# Substitutions in a minibinder against a streptococcal 4'-phosphopantetheinyl transferase superfamily protein

The target was a 4'-phosphopantetheinyl transferase superfamily protein from Streptococcus.

Target sequence: MNERIKAKHCQGKRFANYVDYIGTIMHSKLIILNFQSDKKEQQRLANKIILSEKNLLYHSKSYSKEFVAIIFSSEFCSVDIEYKRELSCRERKVLFDFIHNENDDVDFDNTDISNYILKIWTLKEAYSKYLQRGLYLNLSEIIVHSTNIDGKYSLGIQGYNTKEAVLLEDSDYFTSFII

Starting binder sequence: QEEKKRRKSLLRRTAAIAREAFPDNPDLIAAIASAADDDDDDDDDDFDETEEELEEALEEYDSGKLSDEERQKKLILLLRDALKLWINSDSPDQ

The predicted pose of the binder on its target:
């Protein structure tokens, strides 16, 4: 079921837009929420949503600024979300060196360097989370390639099986997930 | 208030470790130090989760119980957490 659920701001609440995305692939559900300036409510609602889900037993969540991404699945899954912003020259240099692999090969059309770095970061973080917390991966060891399907990327480390991640772009954030 | 002091302390400790481990990378050291100086406001909900992970990693790193190989792996986690906090900061280099 591919269904977008939009919730209007509730009366009596600050005018926050809830952005809800539902991807139905192999019984998985992705929810992205925007809490604007209410960071305390962000954690409480995210936890309530997780506790209320009774059919999809695996979950992962990620926070960035006012955004929360939560993914549910019948199998192990991971998600990472990162707020879009302009990175300074030093930020770009340090972050690029931290995440870059010389064999990375992606087709991000006309993307500036800040967005490139954030896209790669979300993809490699989602992969690192998918492999479990006990693996302390250097993100630069992860290789990312475009696939034949727009928005899907193959990630792997030499000697390990690859996994496909989906990268979603919004006006305010990037989010990547593996199911 | 106390959370901001704790974050600064954790990031300063991480910067000191990075300075020892990567003395030839002043930009990395400066990046982590810049993340410690982000005090524009109190809207850093993301750093609570990452901050707790960083604190746990630092305690383990400093415990004296890790082998040299285990300490190197923990160092990678420290750097990832510090840089994640930096990504979500309000551009302290500007």

All structures and effects described here were predicted, and none was measured.

## Trial 1: Leu28→Phe + Leu79→Val + Leu83→Ile

In the starting binder, Leu28 on helix 2 only grazed target Val94. On helix 4, Leu79 rested against target Phe98, and Leu83 against target Leu95, Phe98 and Trp121. With these substitutions, predicted affinity fell sharply, and the starting design remained the current lead.

The variant could not be placed reliably on the target. Valine and isoleucine branch close to the backbone and may have fitted this hydrophobic patch poorly, but the effects of the substitutions could not be separated.

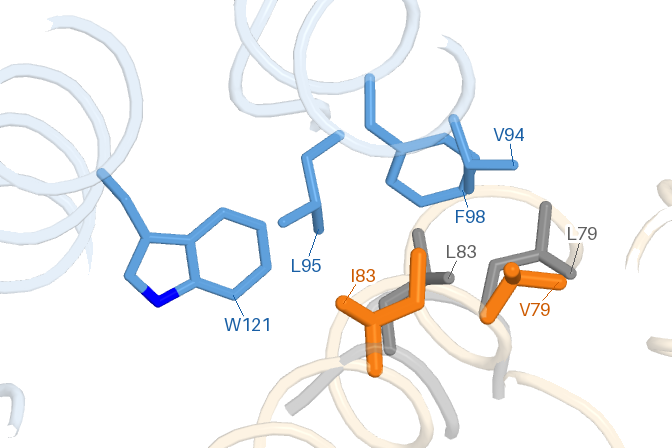
Binder Leu83→Ile and Leu79→Val near target Val94, Leu95, Phe98 and Trp121, with old side chains gray, new ones orange and target residues blue. Each close-up shows one of several predicted models, with close polar atoms joined by dashes; the text counts only contacts that most of the models share.

## Trial 2: Leu83→Val

Binder Leu83, which touched target Leu95, Phe98 and Trp121, was changed alone. Checked in silico, the substitution looked like a downgrade from the current lead.

Valine kept the contacts with target Phe98 and Trp121 but lost Leu95, while binder Lys84 gained a contact with Trp121. The shorter side chain probably could not span the patch as leucine had.

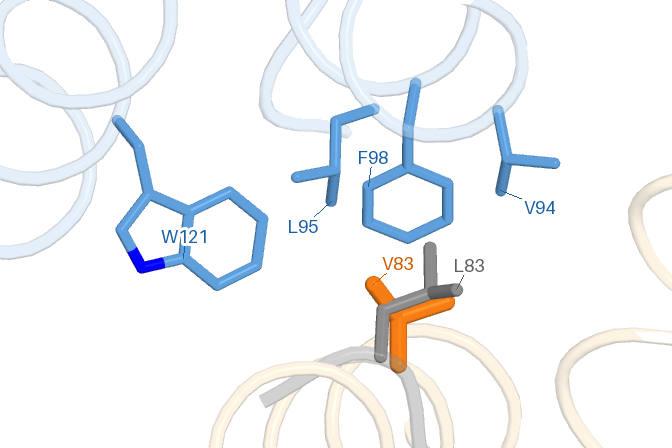
Binder Leu83→Val with target Val94, Leu95, Phe98 and Trp121.

## Trial 3: Leu28→Ala + Leu77→Val

Binder Leu28 lay at the edge of target Val94, and Leu77 on helix 4 leaned on target Tyr136. According to the prediction, shortening both probably left the binder binding far less tightly than the current lead.

No dependable complex emerged. The smaller residues may have weakened the tyrosine contact or the packing of the binder's own helices.

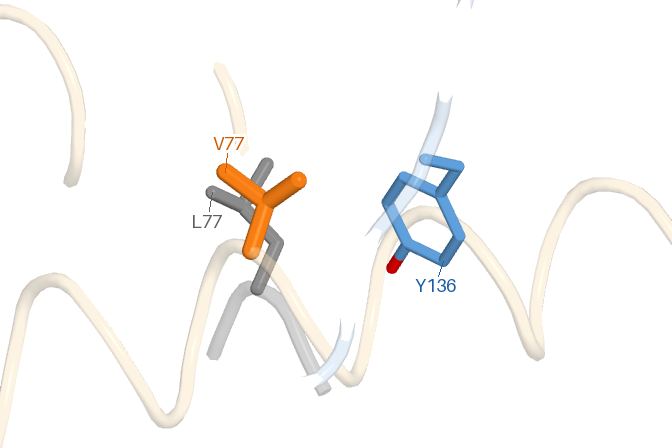
Binder Leu77→Val beside target Tyr136.

## Trial 4: Asp27→Glu + Lys84→Arg

Binder Asp27 on helix 2 touched target Arg90 and formed a salt bridge with target Lys93. Binder Lys84 on helix 4 paired with target Asp80. After the substitutions, the binder was predicted to hold the target more loosely than the current lead did.

The glutamate shifted its salt bridge to target Arg90 while still touching Lys93, and the arginine paired with both target Asp80 and Glu125. These contacts did not explain the loss.

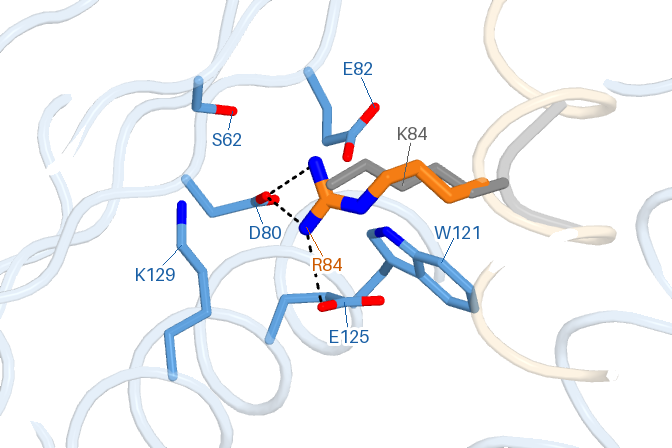
Binder Lys84→Arg among target Asp80, Glu82, Trp121 and Glu125.

## Trial 5: Ser91→Asp + Pro92→Ala

In the binder's C-terminal loop, Ser91 had no stable partner and Pro92 only brushed target Glu91. When the variant's binding was modelled, the result was a loss relative to the current lead.

Both new residues made only marginal contact with target Glu91. An acid near that glutamate may have been unfavorable, or removing proline may have loosened the loop.

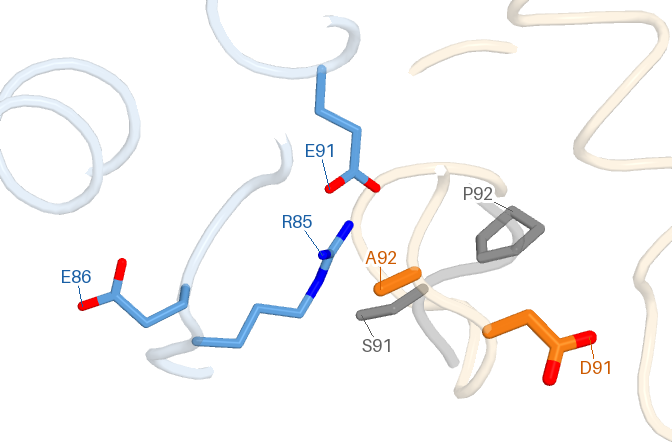
Binder Ser91→Asp and Pro92→Ala near target Arg85, Glu86 and Glu91.

## Trial 6: Ala31→Val

Binder Ala31 on helix 2 sat against target Val94. The valine variant was predicted to perform worse against the target than the current lead.

Valine reached target Arg90 as well as Val94, but binder Trp86 lost its own contact with Val94. The added bulk probably crowded the tryptophan.

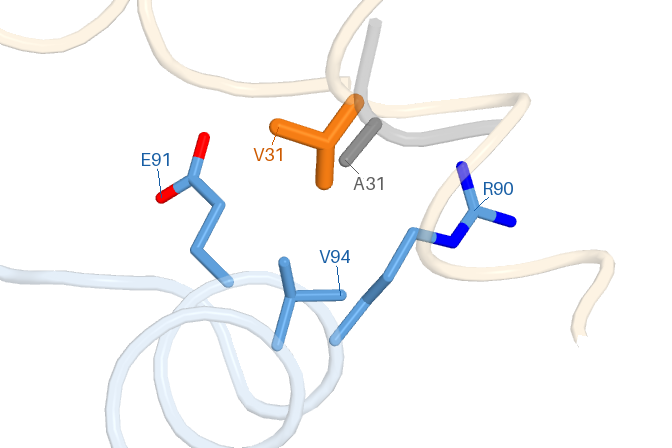
Binder Ala31→Val with target Arg90, Glu91 and Val94.

## Trial 7: Asp27→Arg + Asp45→Trp + Asp46→Ser

Binder Asp27 met target Arg90 and Lys93, whereas Asp45 and Asp46 on helix 3 had no lasting target contacts. With these substitutions, computed affinity dropped far below that of the current lead.

The binding geometry was uncertain. An arginine facing two basic target residues would plausibly be repelled, although the helix 3 changes could also have contributed.

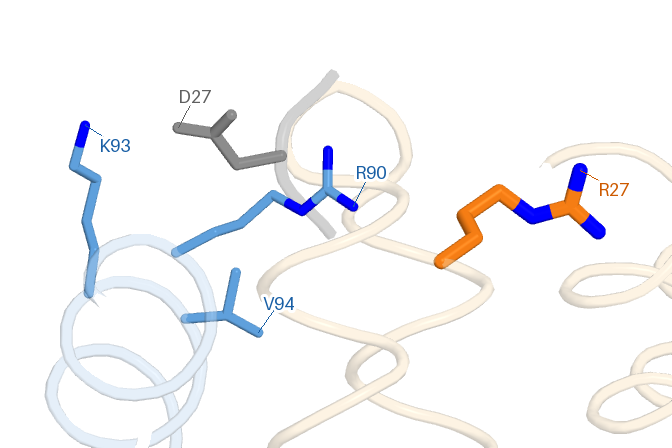
Binder Asp27→Arg near target Arg90, Lys93 and Val94, with the variant superimposed on the earlier design's pose.

## Trial 8: Ala31→Trp + Ile76→Thr + Ile87→Val

Binder Ala31 touched target Val94. On helix 4, Ile76 touched target Asn138, and Ile87 lay against target Leu95 and Trp121 with a backbone hydrogen bond to Arg85. The in silico check suggested a major downgrade from the current lead.

No trustworthy arrangement was found. Tryptophan may have worsened the crowding suspected with valine at binder position 31, while both isoleucine replacements removed hydrophobic surface.

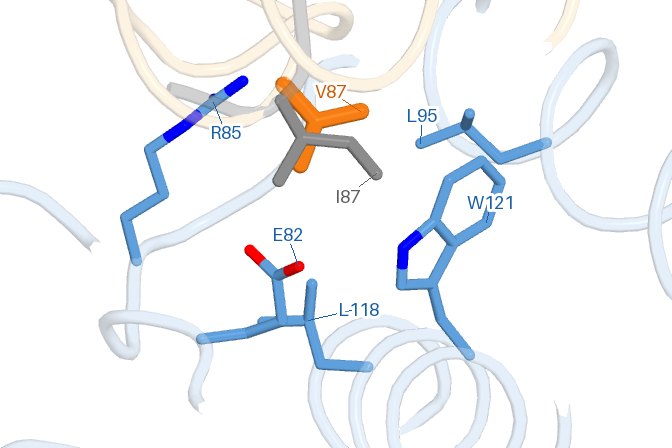
Binder Ile87→Val near target Arg85, Leu95, Leu118 and Trp121, with the variant superimposed on the earlier design's pose.

## Trial 9: Ile76→Lys + Leu83→Met + Trp86→His

Along binder helix 4, Ile76 met target Asn138, Leu83 met target Leu95, Phe98 and Trp121, and Trp86 covered target Arg90, Glu91, Val94 and Leu95. As modelled, the substitutions probably left binding much weaker than in the current lead.

The variant's position on the target was unresolved. Adding a charge, a more flexible chain and a smaller, more polar ring may together have disrupted the helix's hydrophobic face.

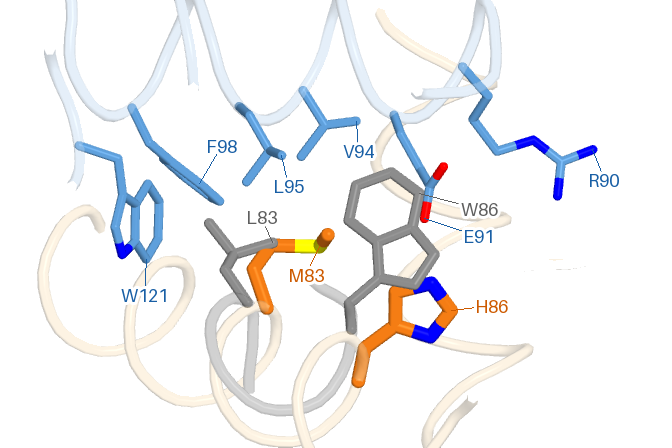
Binder Leu83→Met and Trp86→His with target Arg90, Glu91, Val94, Leu95, Phe98 and Trp121.

## Trial 10: Ile87→Phe

Binder Ile87 nestled against target Leu95 and Trp121. After the substitution, the binder's predicted hold on the target was looser than the current lead's.

Phenylalanine kept those contacts and the backbone hydrogen bond to target Arg85, and added target Glu82 and Leu118. Elsewhere, binder Asp45 came close to the like-charged target Asp38. The ring may have been too large to fit without shifting the binder.

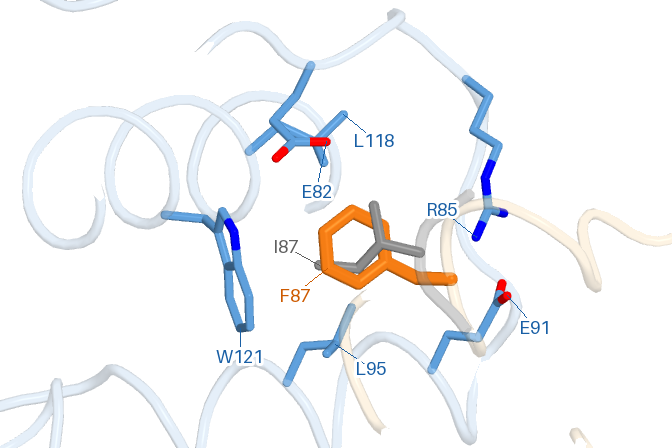
Binder Ile87→Phe among target Glu82, Arg85, Leu95, Leu118 and Trp121.

## Trial 11: Glu49→Ala + Lys73→Glu + Lys74→Arg

Binder Glu49 on helix 3 touched target Tyr63. On helix 4, Lys73 and Lys74 lay against target Tyr136, with Lys74 also hydrogen bonding to it. Computed binding for this variant showed a loss relative to the current lead.

The new residues preserved all of these contacts, so the cause was unclear.

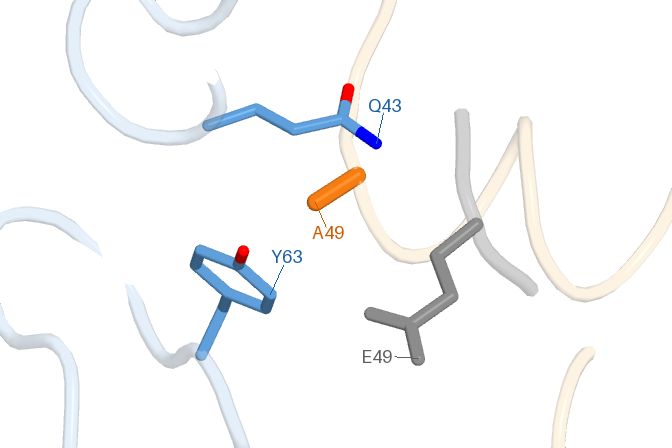
Binder Glu49→Ala beside target Gln43 and Tyr63.

## Trial 12: Leu79→Lys + Arg80→Ala + Ser89→Arg

Binder Leu79 and Arg80 on helix 4 both touched target Phe98. Arg80 also contacted target Leu139, formed a salt bridge with Glu125 and hydrogen bonded to Ser128. Binder Ser89, in the following loop, skimmed target Lys65 and Arg85. The variant was expected to perform far worse against the target than the current lead.

No convincing binding mode appeared. Losing the Arg80 contacts, placing lysine by a hydrophobic ring and adding arginine near basic residues were all plausible causes.

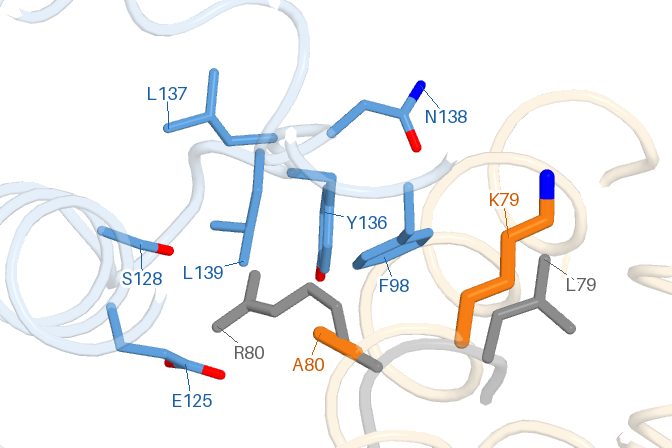
Binder Arg80→Ala and Leu79→Lys near target Phe98, Glu125, Ser128 and Leu139.

## Trial 13: Arg80→His

Binder Arg80, which reached target Phe98, Glu125, Ser128 and Leu139, was replaced alone. With histidine there, predicted affinity rose, and the variant became the current lead.

Histidine lay against target Phe98, Trp121, Glu125 and Leu139, with a hydrogen bond to Glu125 in place of the salt bridge. Binder Lys84 gained target Trp121, binder Ile87 gained target Leu118, and binder Glu49 paired with target Lys61. Target Tyr136 lost its hydrogen bond to binder Lys74 and its contact with binder Leu77, while target Phe98 lost binder Leu79. A compact ring able to hydrogen bond probably suited this partly aromatic pocket better than a long, charged chain.

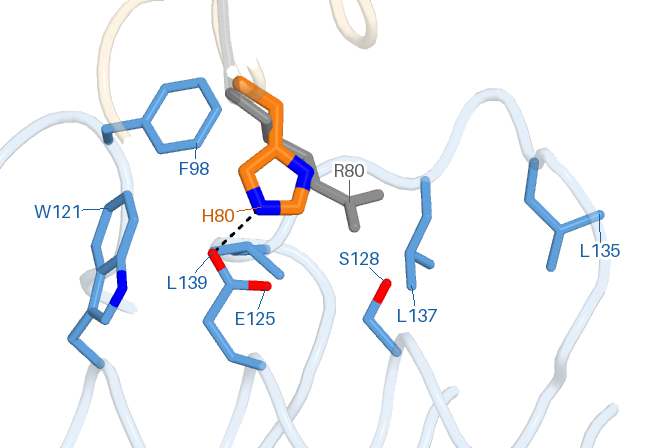
Binder Arg80→His among target Phe98, Trp121, Glu125, Ser128 and Leu139.

## Trial 14: Asp27→Asn + Glu70→Gln + Ile87→Ser

In the current lead, Asp27 touched target Arg90 and paired with Lys93, Glu70 on helix 4 had no regular partner, and Ile87 contacted target Leu95, Leu118 and Trp121. Checked in silico, the variant looked like a severe downgrade.

Its placement was too uncertain to assign contacts. Serine probably left the hydrophobic pocket underfilled, and neutral asparagine could not keep the salt bridge, but neither effect was isolated.

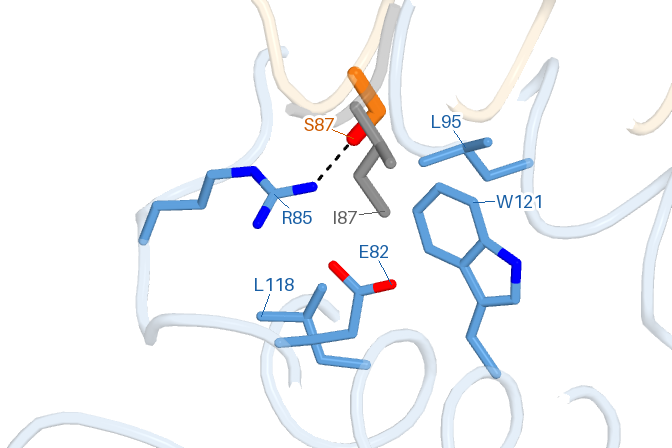
Binder Ile87→Ser with target Glu82, Arg85, Leu95, Leu118 and Trp121.

## Trial 15: Asp81→Gly + Trp86→Tyr

On binder helix 4, Asp81 made no consistent target contact, while Trp86 covered target Arg90, Glu91, Val94 and Leu95. By prediction, the pair probably left the binder binding more tightly, and both substitutions joined His80 in the current lead.

Tyrosine gave up target Arg90, kept the other contacts and hydrogen bonded to the backbone of target Glu91. Glycine just reached target Leu135, which binder Glu53 now contacted. Binder Lys74 and Leu77 regained their interactions with target Tyr136 as binder Lys73 lost its own. Also lost were the binder Glu49 salt bridge and a backbone hydrogen bond from binder Phe47 to target Gln43. The gain may have come from the tyrosine hydroxyl, from removing a charge near target Leu135, or from both.

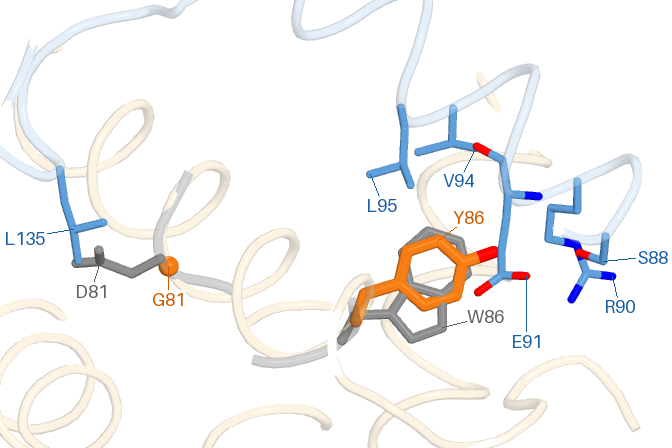
Binder Trp86→Tyr and Asp81→Gly with target Arg90, Glu91, Val94, Leu95 and Leu135.

## Trial 16: Asp43→Val + Asp44→Asn + Thr50→Ile

In the loop before binder helix 3, Asp43 had no stable partner and Asp44 touched target Lys39. Thr50, within that helix, grazed target Leu135. After the substitutions, the binder was predicted to hold the target more tightly than the current lead did, and all three were kept.

Asparagine lay against target Tyr63, whereas valine found no steady partner and isoleucine still only grazed Leu135. Binder Asp45 gained a salt bridge with target Lys61, plus packing and a backbone hydrogen bond with target Gln43. Binder Lys74 lost its hydrogen bond to target Tyr136, and binder Leu83 lost target Leu95. Reducing the charge of this aspartate-rich stretch may have let it settle differently, though no single substitution could be credited.

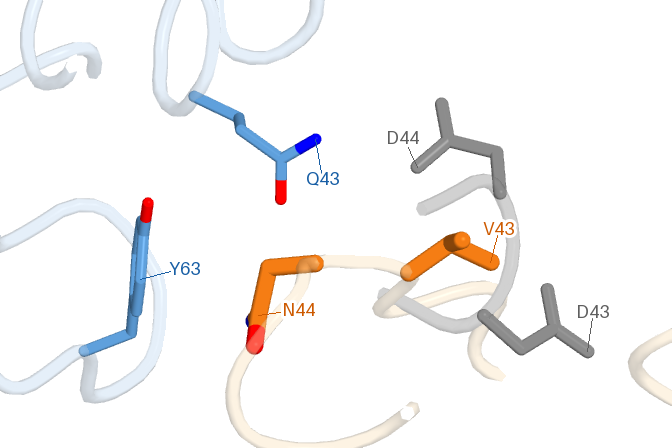
Binder Asp44→Asn and Asp43→Val near target Gln43 and Tyr63, with the old binder superimposed on the new pose.

## The resulting design

The best design overall carried Asp43→Val + Asp44→Asn + Thr50→Ile + Arg80→His + Asp81→Gly + Trp86→Tyr. It was predicted to bind far better than the starting design, and its interface was modelled with confidence.

Final binder sequence: QEEKKRRKSLLRRTAAIAREAFPDNPDLIAAIASAADDDDDDVNDDFDEIEEELEEALEEYDSGKLSDEERQKKLILLLHGALKLYINSDSPDQ

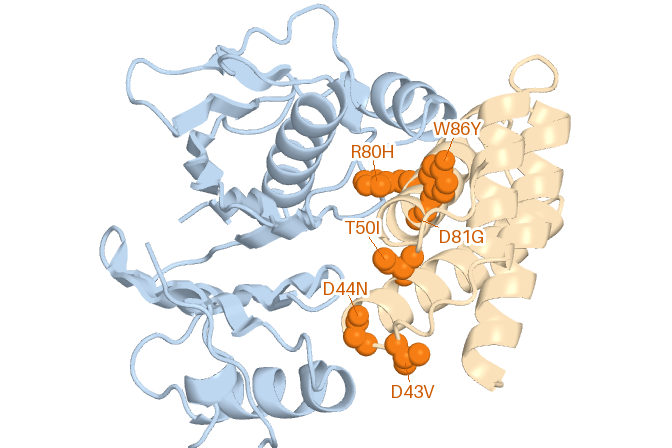
The whole final complex, with the target pale blue, the binder pale orange and side chains that differ from the start as orange spheres.

## What the predictions favored

Binder helix 4 carried the core of the interface, facing target Val94, Leu95, Phe98, Leu118 and Trp121. Fit appeared to matter more than bulk: leucine was favored over valine at binder position 83, and isoleucine over phenylalanine at 87. Histidine was favored over arginine at 80, and in the final design it hydrogen bonded to target Glu125 and the backbones of Leu135 and Leu137. Position 86 held a large aromatic residue in every lead, with tyrosine tested only alongside Gly81. Binder Ile76 and Leu77 extended the nonpolar face to the target loop bearing Leu135, Tyr136 and Asn138.

Around this core, the predictions favored a small residue at binder position 31 and retaining Asp27 and Lys84, which ended up paired with target Arg90 and Glu125, respectively. Binder Asp42, Asp45, Asp90 and Asp93 likewise met target Lys39, Lys61, Lys65 and Arg90, while the acids at binder positions 43 and 44 were dispensable.

The predictions argued against crowding binder positions 31 and 87, trimming the hydrophobic face of helix 4, and placing positive charge opposite the target's basic residues. That last warning, like every large predicted loss, rested on combined substitutions.